Recognition of an ECF-type sigma factor by an antibody Fv

The target was an RNA polymerase ECF-type sigma factor from the FCB group of bacteria, or possibly one domain of it. Every structure and every gain or loss in binding described here was computed rather than measured.

Target sequence: MNKFRGCATARVMPDRDDEFVQLVRENDVRLRKICRVYADNTEAQRDLYQDILVELWRSFSSFERDAQPGTWLYRVALNTALSHDRSRAVRNEATLDADHPVWTDGVSRPDKRLDRDEKLDRLYAAIDRLDDVDKALVMMYLDEKSYREMGDVLGLSESHVGVKLHRVKNKLASWLEAPPA

Starting design: VH: EVQLQESGPSLVKPSQTLSLTCSVTGDSISRGQWSWIRKFPGNKLEYMGYIDVDGDTEYHPSLKSRISITRDTSKNQHYLQLSSVTTEDTATYYCANRSLRYWGEGTLVTVSA VL: DIVLTQSPATLSVTPGDSVSLSCRASQSVDKLLHWYQQKSHESPRLLIKYANLSLSGIPSRFSGSGSGTDFTLSINSVETEDFGMYFCQQSLDEIYTFGGGTKLEIK

The two are predicted to dock like this:
Amino acid sequence: MNKFRGCATARVMPDRDDEFVQLVRENDVRLRKICRVYADNTEAQRDLYQDILVELWRSFSSFERDAQPGTWLYRVALNTALSHDRSRAVRNEATLDADHPVWTDGVSRPDKRLDRDEKLDRLYAAIDRLDDVDKALVMMYLDEKSYREMGDVLGLSESHVGVKLHRVKNKLASWLEAPPA
Amino acid sequence: EVQLQESGPSLVKPSQTLSLTCSVTGDSISRGQWSWIRKFPGNKLEYMGYIDVDGDTEYHPSLKSRISITRDTSKNQHYLQLSSVTTEDTATYYCANRSLRYWGEGTLVTVSA
Amino acid sequence: DIVLTQSPATLSVTPGDSVSLSCRASQSVDKLLHWYQQKSHESPRLLIKYANLSLSGIPSRFSGSGSGTDFTLSINSVETEDFGMYFCQQSLDEIYTFGGGTKLEIK
């Protein structure tokens, strides 16, 4: 009777498919914002979102539950976006705001307020002008990530995050204060 | 889809100004940052500078006194001017976007007395 | 200026060999290091962004690794279309710099 190896540790674990679906649902708004920033039209945003889901699924098997899921998700999503071959169509109405119906939590109101929608449109237009790393820094800054978290996602030192973010904030301030043509 | 094409003279005399045009299709130059790069004989690449969305420029320190990068958004073109050229400016000149994902075909410019 | 030193200057191989190309930076560039291929009479082609991110459409035999000052481009099972020049480039500074290149040639 020598079969009592410590194999009685069968854990009751959630189905990995259900866990993955729940994680994606909890982060859907964040993923849509990334797609809005890195893709120029609705179809490209949908394609990028789909590519992100594929990469999240592929890497999910190595993701540990006690890790930082937000940092992991940002890393996978931004790496996918940064490697993506973006198509740029002439923007005559294509429309970041048309496919972003809710950006205020707790309020499901798709209607636009003229003044806030105009400021948000100007902000996204300014972000669209940044290079890819600066886009990611701004996205994480607005999502209130620490410099350490930004560095972990992007593979940057905290000091380099600080320098780049300072320069990016100055660029955005200049572009948002510039008089319209 | 973004495509870039350099154009301009292939031969320039010393002390003259080298002037090149980059024509961009598939994107608006008003929404991005645009670069000039050159490749010397012997395969040395040099990033010359870029123009930002607001028309601001950053230039390689060794070129600052002789380089000008400008743009015309209505023609969807950006331009390189390099004054007081010498034979050491003989190179293949490329335009590219800021991330260097999209490159023009390059144009060889020979500076010859 | 951040100096990027590539080694070896020339790498002679037979198709099917696996190879590694080195790029060393004079100071840390974090992961802001990119790899390009340039064949004769062509423009540079971006292969790897941010040390290890392959672009769509790049063959899976190409991979990048490293951070800080030491970077490697690996090509598993070199194919005849892979021969040409390979450059690294840093984007930490506003004015980018390139390595001197490695020529990959048939033995």

Residues are numbered sequentially along each chain. In the starting model, light-chain D30, K31 and L32 gathered around the target's G155–S157 loop and nearby H160. Light-chain Y50 and L53 covered a patch formed by target N79, L82 and V133, while heavy-chain V53 and D54 rested against target W175. Salt bridges joined light-chain K49 to target D132, heavy-chain R101 to target D85, and both heavy-chain E58 and light-chain E94 to target R167. This Fv served as the first working design, the best so far, against which a mutant was judged.

1. With heavy-chain G26S and light-chain D30N, the Fv was predicted to bind far less readily. Heavy-chain G26 had only grazed target R88, whereas light-chain D30 had hydrogen-bonded to target H160 and the S157 backbone. Asparagine keeps the shape of aspartate but lacks its charge, which may have weakened those bonds. The mutant could not be placed reliably on the target and was dropped.

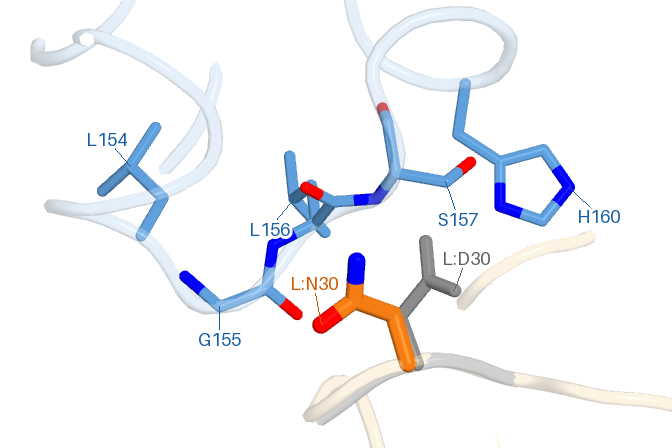
Light-chain D30N laid onto the earlier pose, with the old side chain gray, the new one orange and target residues, including S157 and H160, blue. Throughout, dashed lines are the polar contacts of just the one model drawn; only those that persist from model to model count as bonds in the text.

2. The computed affinity of the light-chain D30S and K31E mutant fell sharply, and the working design stood. Light-chain K31 had lain against target G155, bonded backbone to backbone. The changes in effect moved a negative charge one position along, where it perhaps could not serve target S157 and H160, but no dependable pose emerged to confirm this.

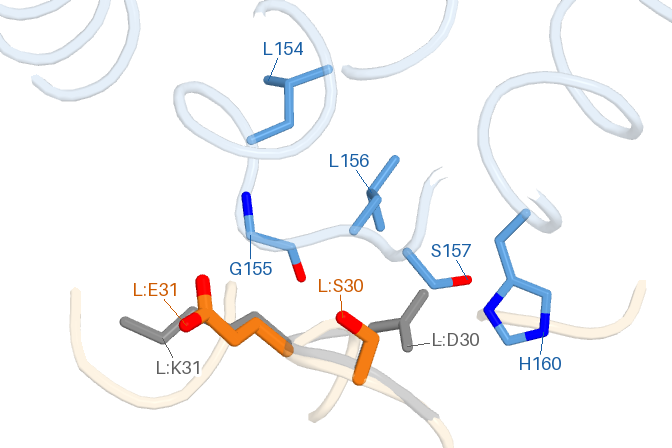
Light-chain D30S and K31E laid onto the earlier pose beside target G155, S157 and H160.

3. The heavy-chain V53W and light-chain L53Q mutant had a far looser predicted grip and was discarded. The valine had fitted against target R129 and W175, and the leucine against target N79 and L82. Tryptophan may have crowded the first site, or glutamine may have been too polar for the second. The new contacts remained uncertain.

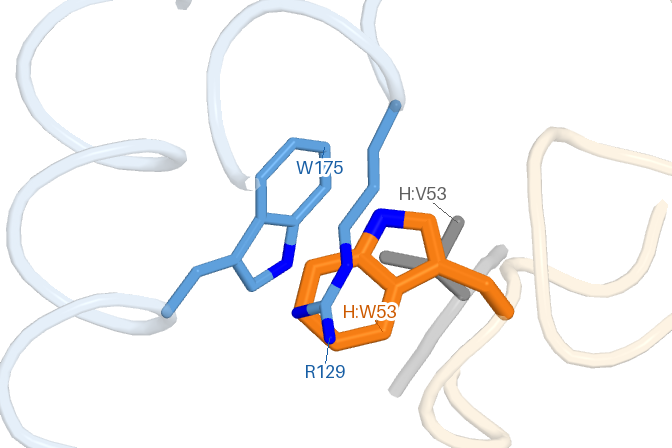
Heavy-chain V53W laid onto the earlier pose beside target R129 and W175.

4. Relative to the working design, light-chain D30M and L92H greatly lowered the modelled affinity, and neither was kept. Both original residues had leaned on target H160. Methionine cannot reproduce the hydrogen bonds of aspartate, and histidine is more polar than leucine, so either could have disturbed this site. No convincing binding position was found.

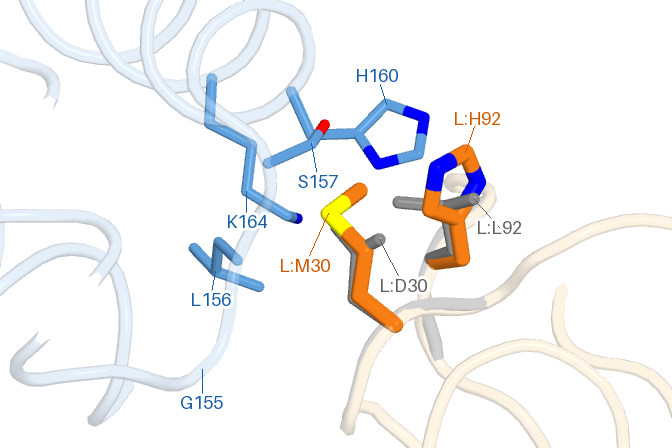
Light-chain D30M and L92H laid onto the earlier pose near target L156, H160 and K164.

5. Once heavy-chain R98Q and light-chain L53Q were introduced, the Fv became a far weaker predicted binder. The first change removed a positive charge on the fringe of target D131, and the second again put a polar group where leucine had met target L82. Without a trustworthy pose the cause stayed open, and the mutant was set aside.

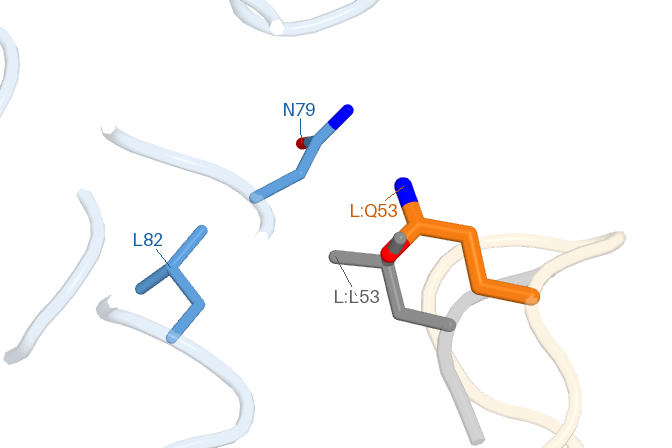
Light-chain L53Q with target N79 and L82.

6. When heavy-chain S30N and light-chain Y50L were made, the Fv was expected to bind better, and it became the working design. Heavy-chain position 30 only brushed target R129, before and after. Light-chain L50 kept the tyrosine's nonpolar contact with target V133 but gave up target L82. Elsewhere, heavy-chain R31 gained a salt bridge to target D128. That bridge may explain the improvement, though it could not be traced to either change alone.

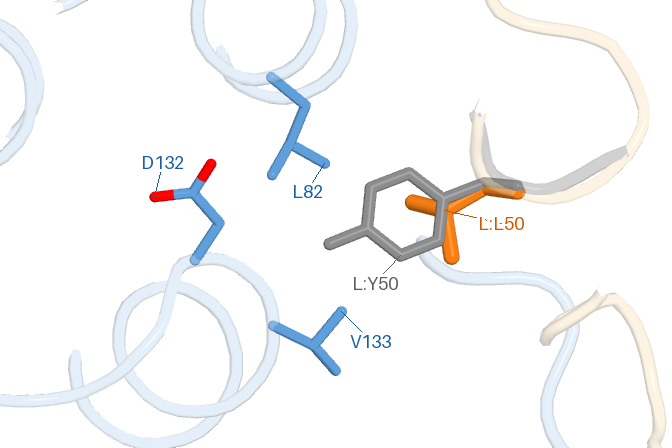
Light-chain Y50L with target L82, D132 and V133.

7. Carrying heavy-chain Y50I and light-chain L53P, the Fv was predicted to bind far less readily, so neither change was adopted. Isoleucine lacked the hydroxyl for the hydrogen bond to target R167, and proline lost the leucine's hold on target N79 and L82. Light-chain K49 and S56 also lost their backbone partners, target L82 and S83, suggesting that proline had disturbed its loop. Target K171 exchanged its salt bridge with heavy-chain D52 for one with light-chain E94.

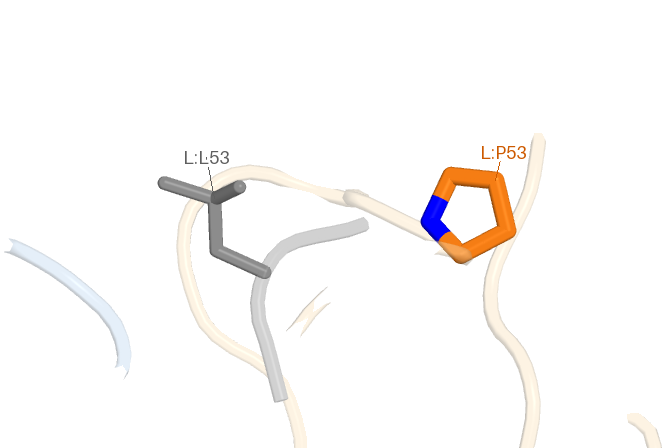
Light-chain L53P, with the old binder laid onto the new pose and no target residue near enough to draw.

8. The predicted affinity of the heavy-chain D27N, Q33N, D52L and S99E mutant increased, and all these changes were carried forward. Heavy-chain N27 made no lasting contact, and heavy-chain N33 preserved a hydrogen bond to the target R129 backbone. Heavy-chain L52 surrendered the salt bridge to target K171. Heavy-chain E99, unlike the serine, reached target D131 and hydrogen-bonded to the backbone of target D132. This added fit may have outweighed the repulsion between acids, although the glutamate was not tested alone.

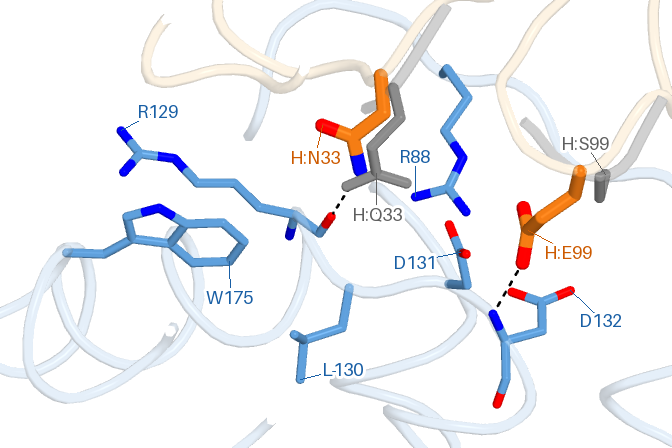
Heavy-chain Q33N and S99E with target R129, D131, D132 and W175.

9. The heavy-chain E99Q and light-chain L50Y mutant had a looser modelled grip and was not retained. Glutamine removed the like-charge pairing but lost the packing on target D131 and the backbone bond to target D132. The restored tyrosine regained target L82. Relief of the apparent repulsion was thus not enough to improve this combination.

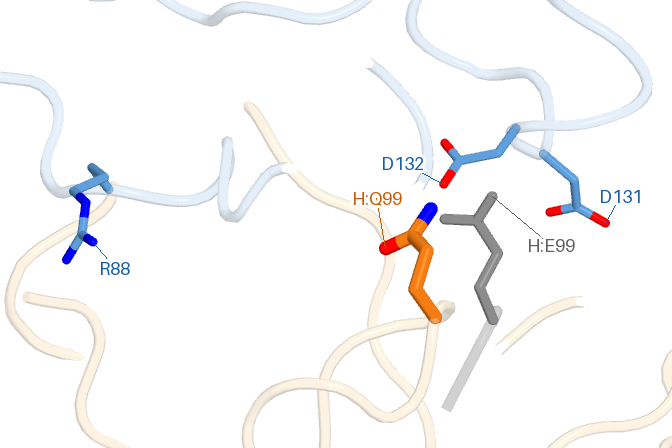
Heavy-chain E99Q with target R88, D131 and D132.

10. With the working design as the baseline, light-chain D30G and L53G lowered the predicted affinity steeply and were discarded. Lacking a side chain, light-chain G30 lost the bonds to target S157 and H160, and light-chain G53 let go of target N79 and L82. The pose shifted, and the backbone bond of light-chain K31 slipped from target G155 to L154. The deleted side chains had probably helped to hold the Fv in register.

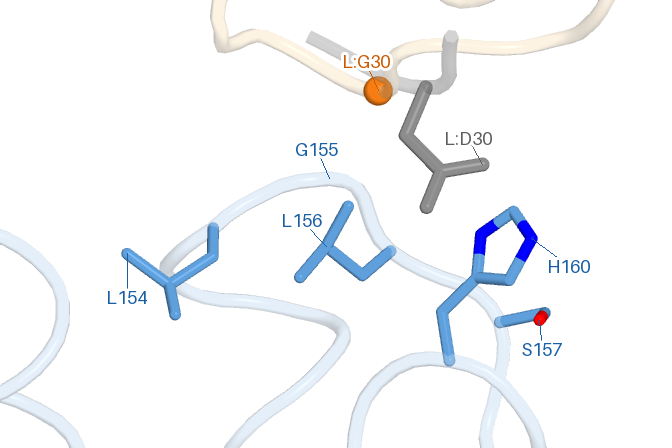
Light-chain D30G with target L154 through S157 and H160.

11. Once heavy-chain G26K and light-chain L32K were in place, the Fv was computed to be a much weaker binder, leaving the working design unchanged. The glycine had only skirted target R88 and A89, while the leucine had packed against target L156. Lysine may have been unwelcome on that nonpolar surface or near target R88 and K164, but the pose was too uncertain to tell.

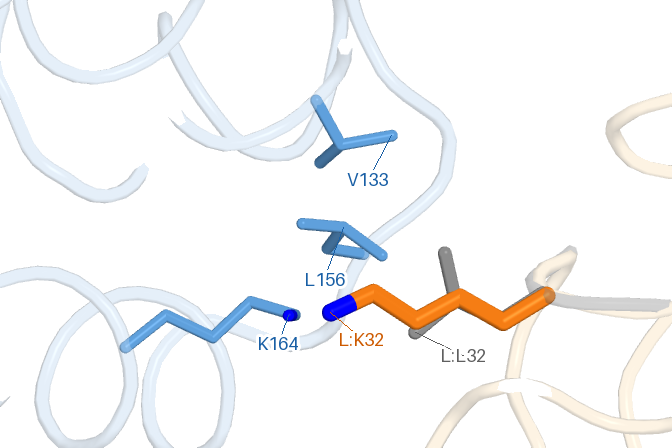
Light-chain L32K laid onto the earlier pose near target V133, L156 and K164.

12. Given heavy-chain Y102N and light-chain D30T, S91I and Y96W, the Fv was expected to bind far worse, and the mutant was dropped. Heavy-chain Y102 had hydrogen-bonded to target D85 and the R86 backbone, and light-chain D30 to target S157 and H160. The other changes added bulk at marginal contacts with target K164 and D131. No reliable pose distinguished lost bonds from crowding.

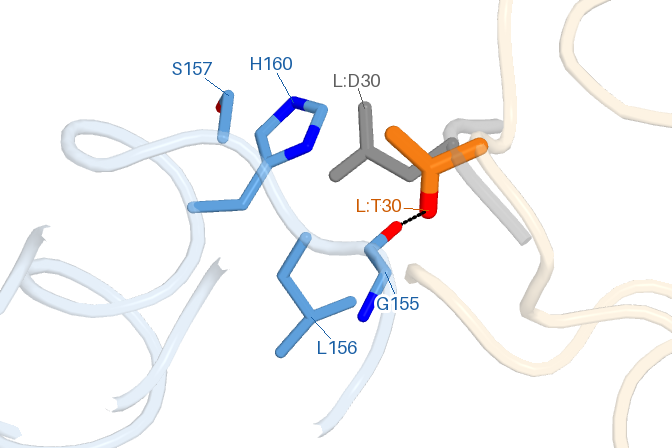
Light-chain D30T with target L156, S157 and H160.

13. With heavy-chain R98K and light-chain K49R, the Fv was predicted to bind more readily and became the working design. Heavy-chain K98 maintained the salt bridge to target D131. Light-chain R49, a framework residue, kept the salt bridge to target D132 and the hydrogen bond to the target L82 backbone, and now also packed against both residues. Its broad guanidinium group plausibly improved the fit, though the changes were tested only together.

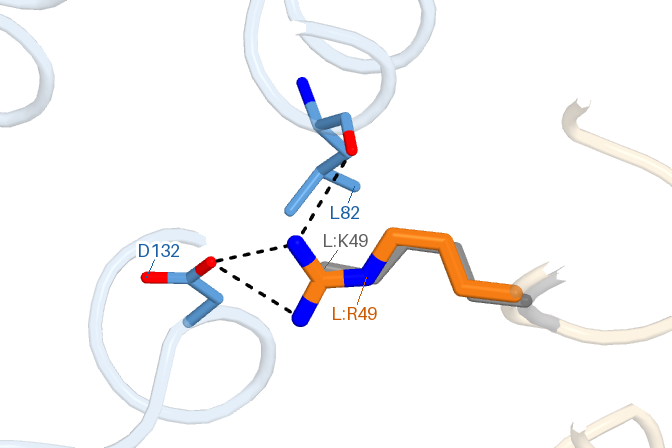
Light-chain K49R with target L82 and D132.

14. The modelled affinity of the heavy-chain E99Q and light-chain D30G mutant decreased greatly, and it was set aside. Glutamine still lay against target D131 but lost the backbone bond to target D132. Glycine again forfeited the bonds to target S157 and H160, and light-chain L50 parted from target V133. Losses at separate sites may have added together.

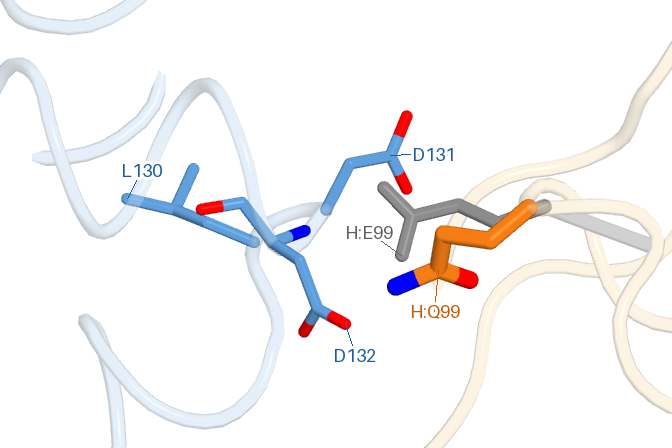
Heavy-chain E99Q with target L130, D131 and D132.

15. The predicted grip of the light-chain D30G and L92I mutant was looser, and neither change was kept. Isoleucine preserved the packing on target H160, so the missing aspartate was the likelier cause. Light-chain K31, L32 and L50 found new contacts with target L154, V133 and L82, respectively, perhaps softening the loss, while heavy-chain R31 lost its bridge to target D128.

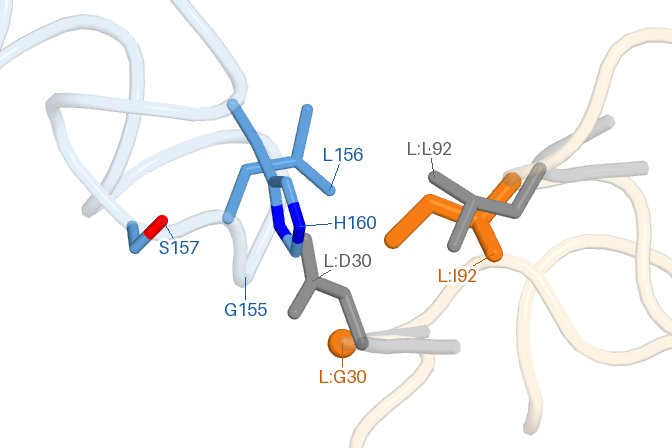
Light-chain D30G and L92I with target G155, S157 and H160.

The best design was mutant 13, which was predicted to bind far better than the start and had a confidently modelled interface. It carried heavy-chain D27N, S30N, Q33N, D52L, R98K and S99E, together with light-chain K49R and Y50L.

Final design: VH: EVQLQESGPSLVKPSQTLSLTCSVTGNSINRGNWSWIRKFPGNKLEYMGYILVDGDTEYHPSLKSRISITRDTSKNQHYLQLSSVTTEDTATYYCANKELRYWGEGTLVTVSA VL: DIVLTQSPATLSVTPGDSVSLSCRASQSVDKLLHWYQQKSHESPRLLIRLANLSLSGIPSRFSGSGSGTDFTLSINSVETEDFGMYFCQQSLDEIYTFGGGTKLEIK

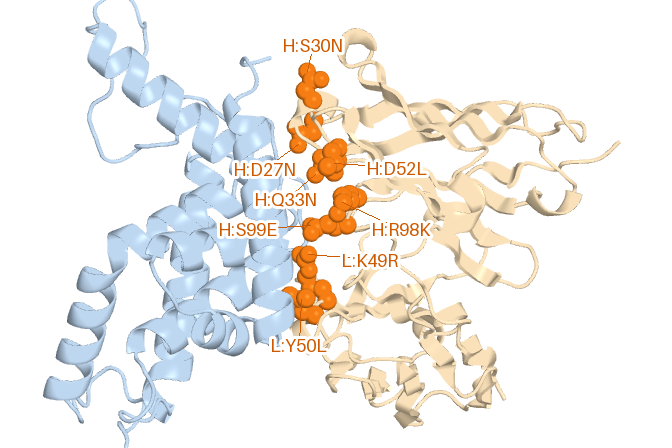
The final complex, with the target pale blue, the binder pale orange and side chains that differ from the start as orange spheres.

The predictions favored aspartate at light-chain position 30, bonded to target S157 and H160, and leucine at light-chain position 53, against target N79 and L82. Every mutant that replaced either fared worse, although each carried other changes too. Leucines at light-chain positions 32, 50 and 92 covered target L156, V133 and H160, and compact heavy-chain V53 met target W175.

Around this packing, the favored design paired opposite charges. Heavy-chain R31 and K98 and light-chain R49 faced target D128, D131 and D132, respectively. Heavy-chain D54 and D56 faced target K171, and light-chain E94 faced target R167. Heavy-chain E99 was the exception, an acid among acids that offered packing and a backbone hydrogen bond. On the whole, the predictions favored adding close contact while preserving these anchors, and disfavored combinations that removed the light-chain D30 carboxylate or put polar, charged or oversized residues, glycine or proline at the nonpolar contacts.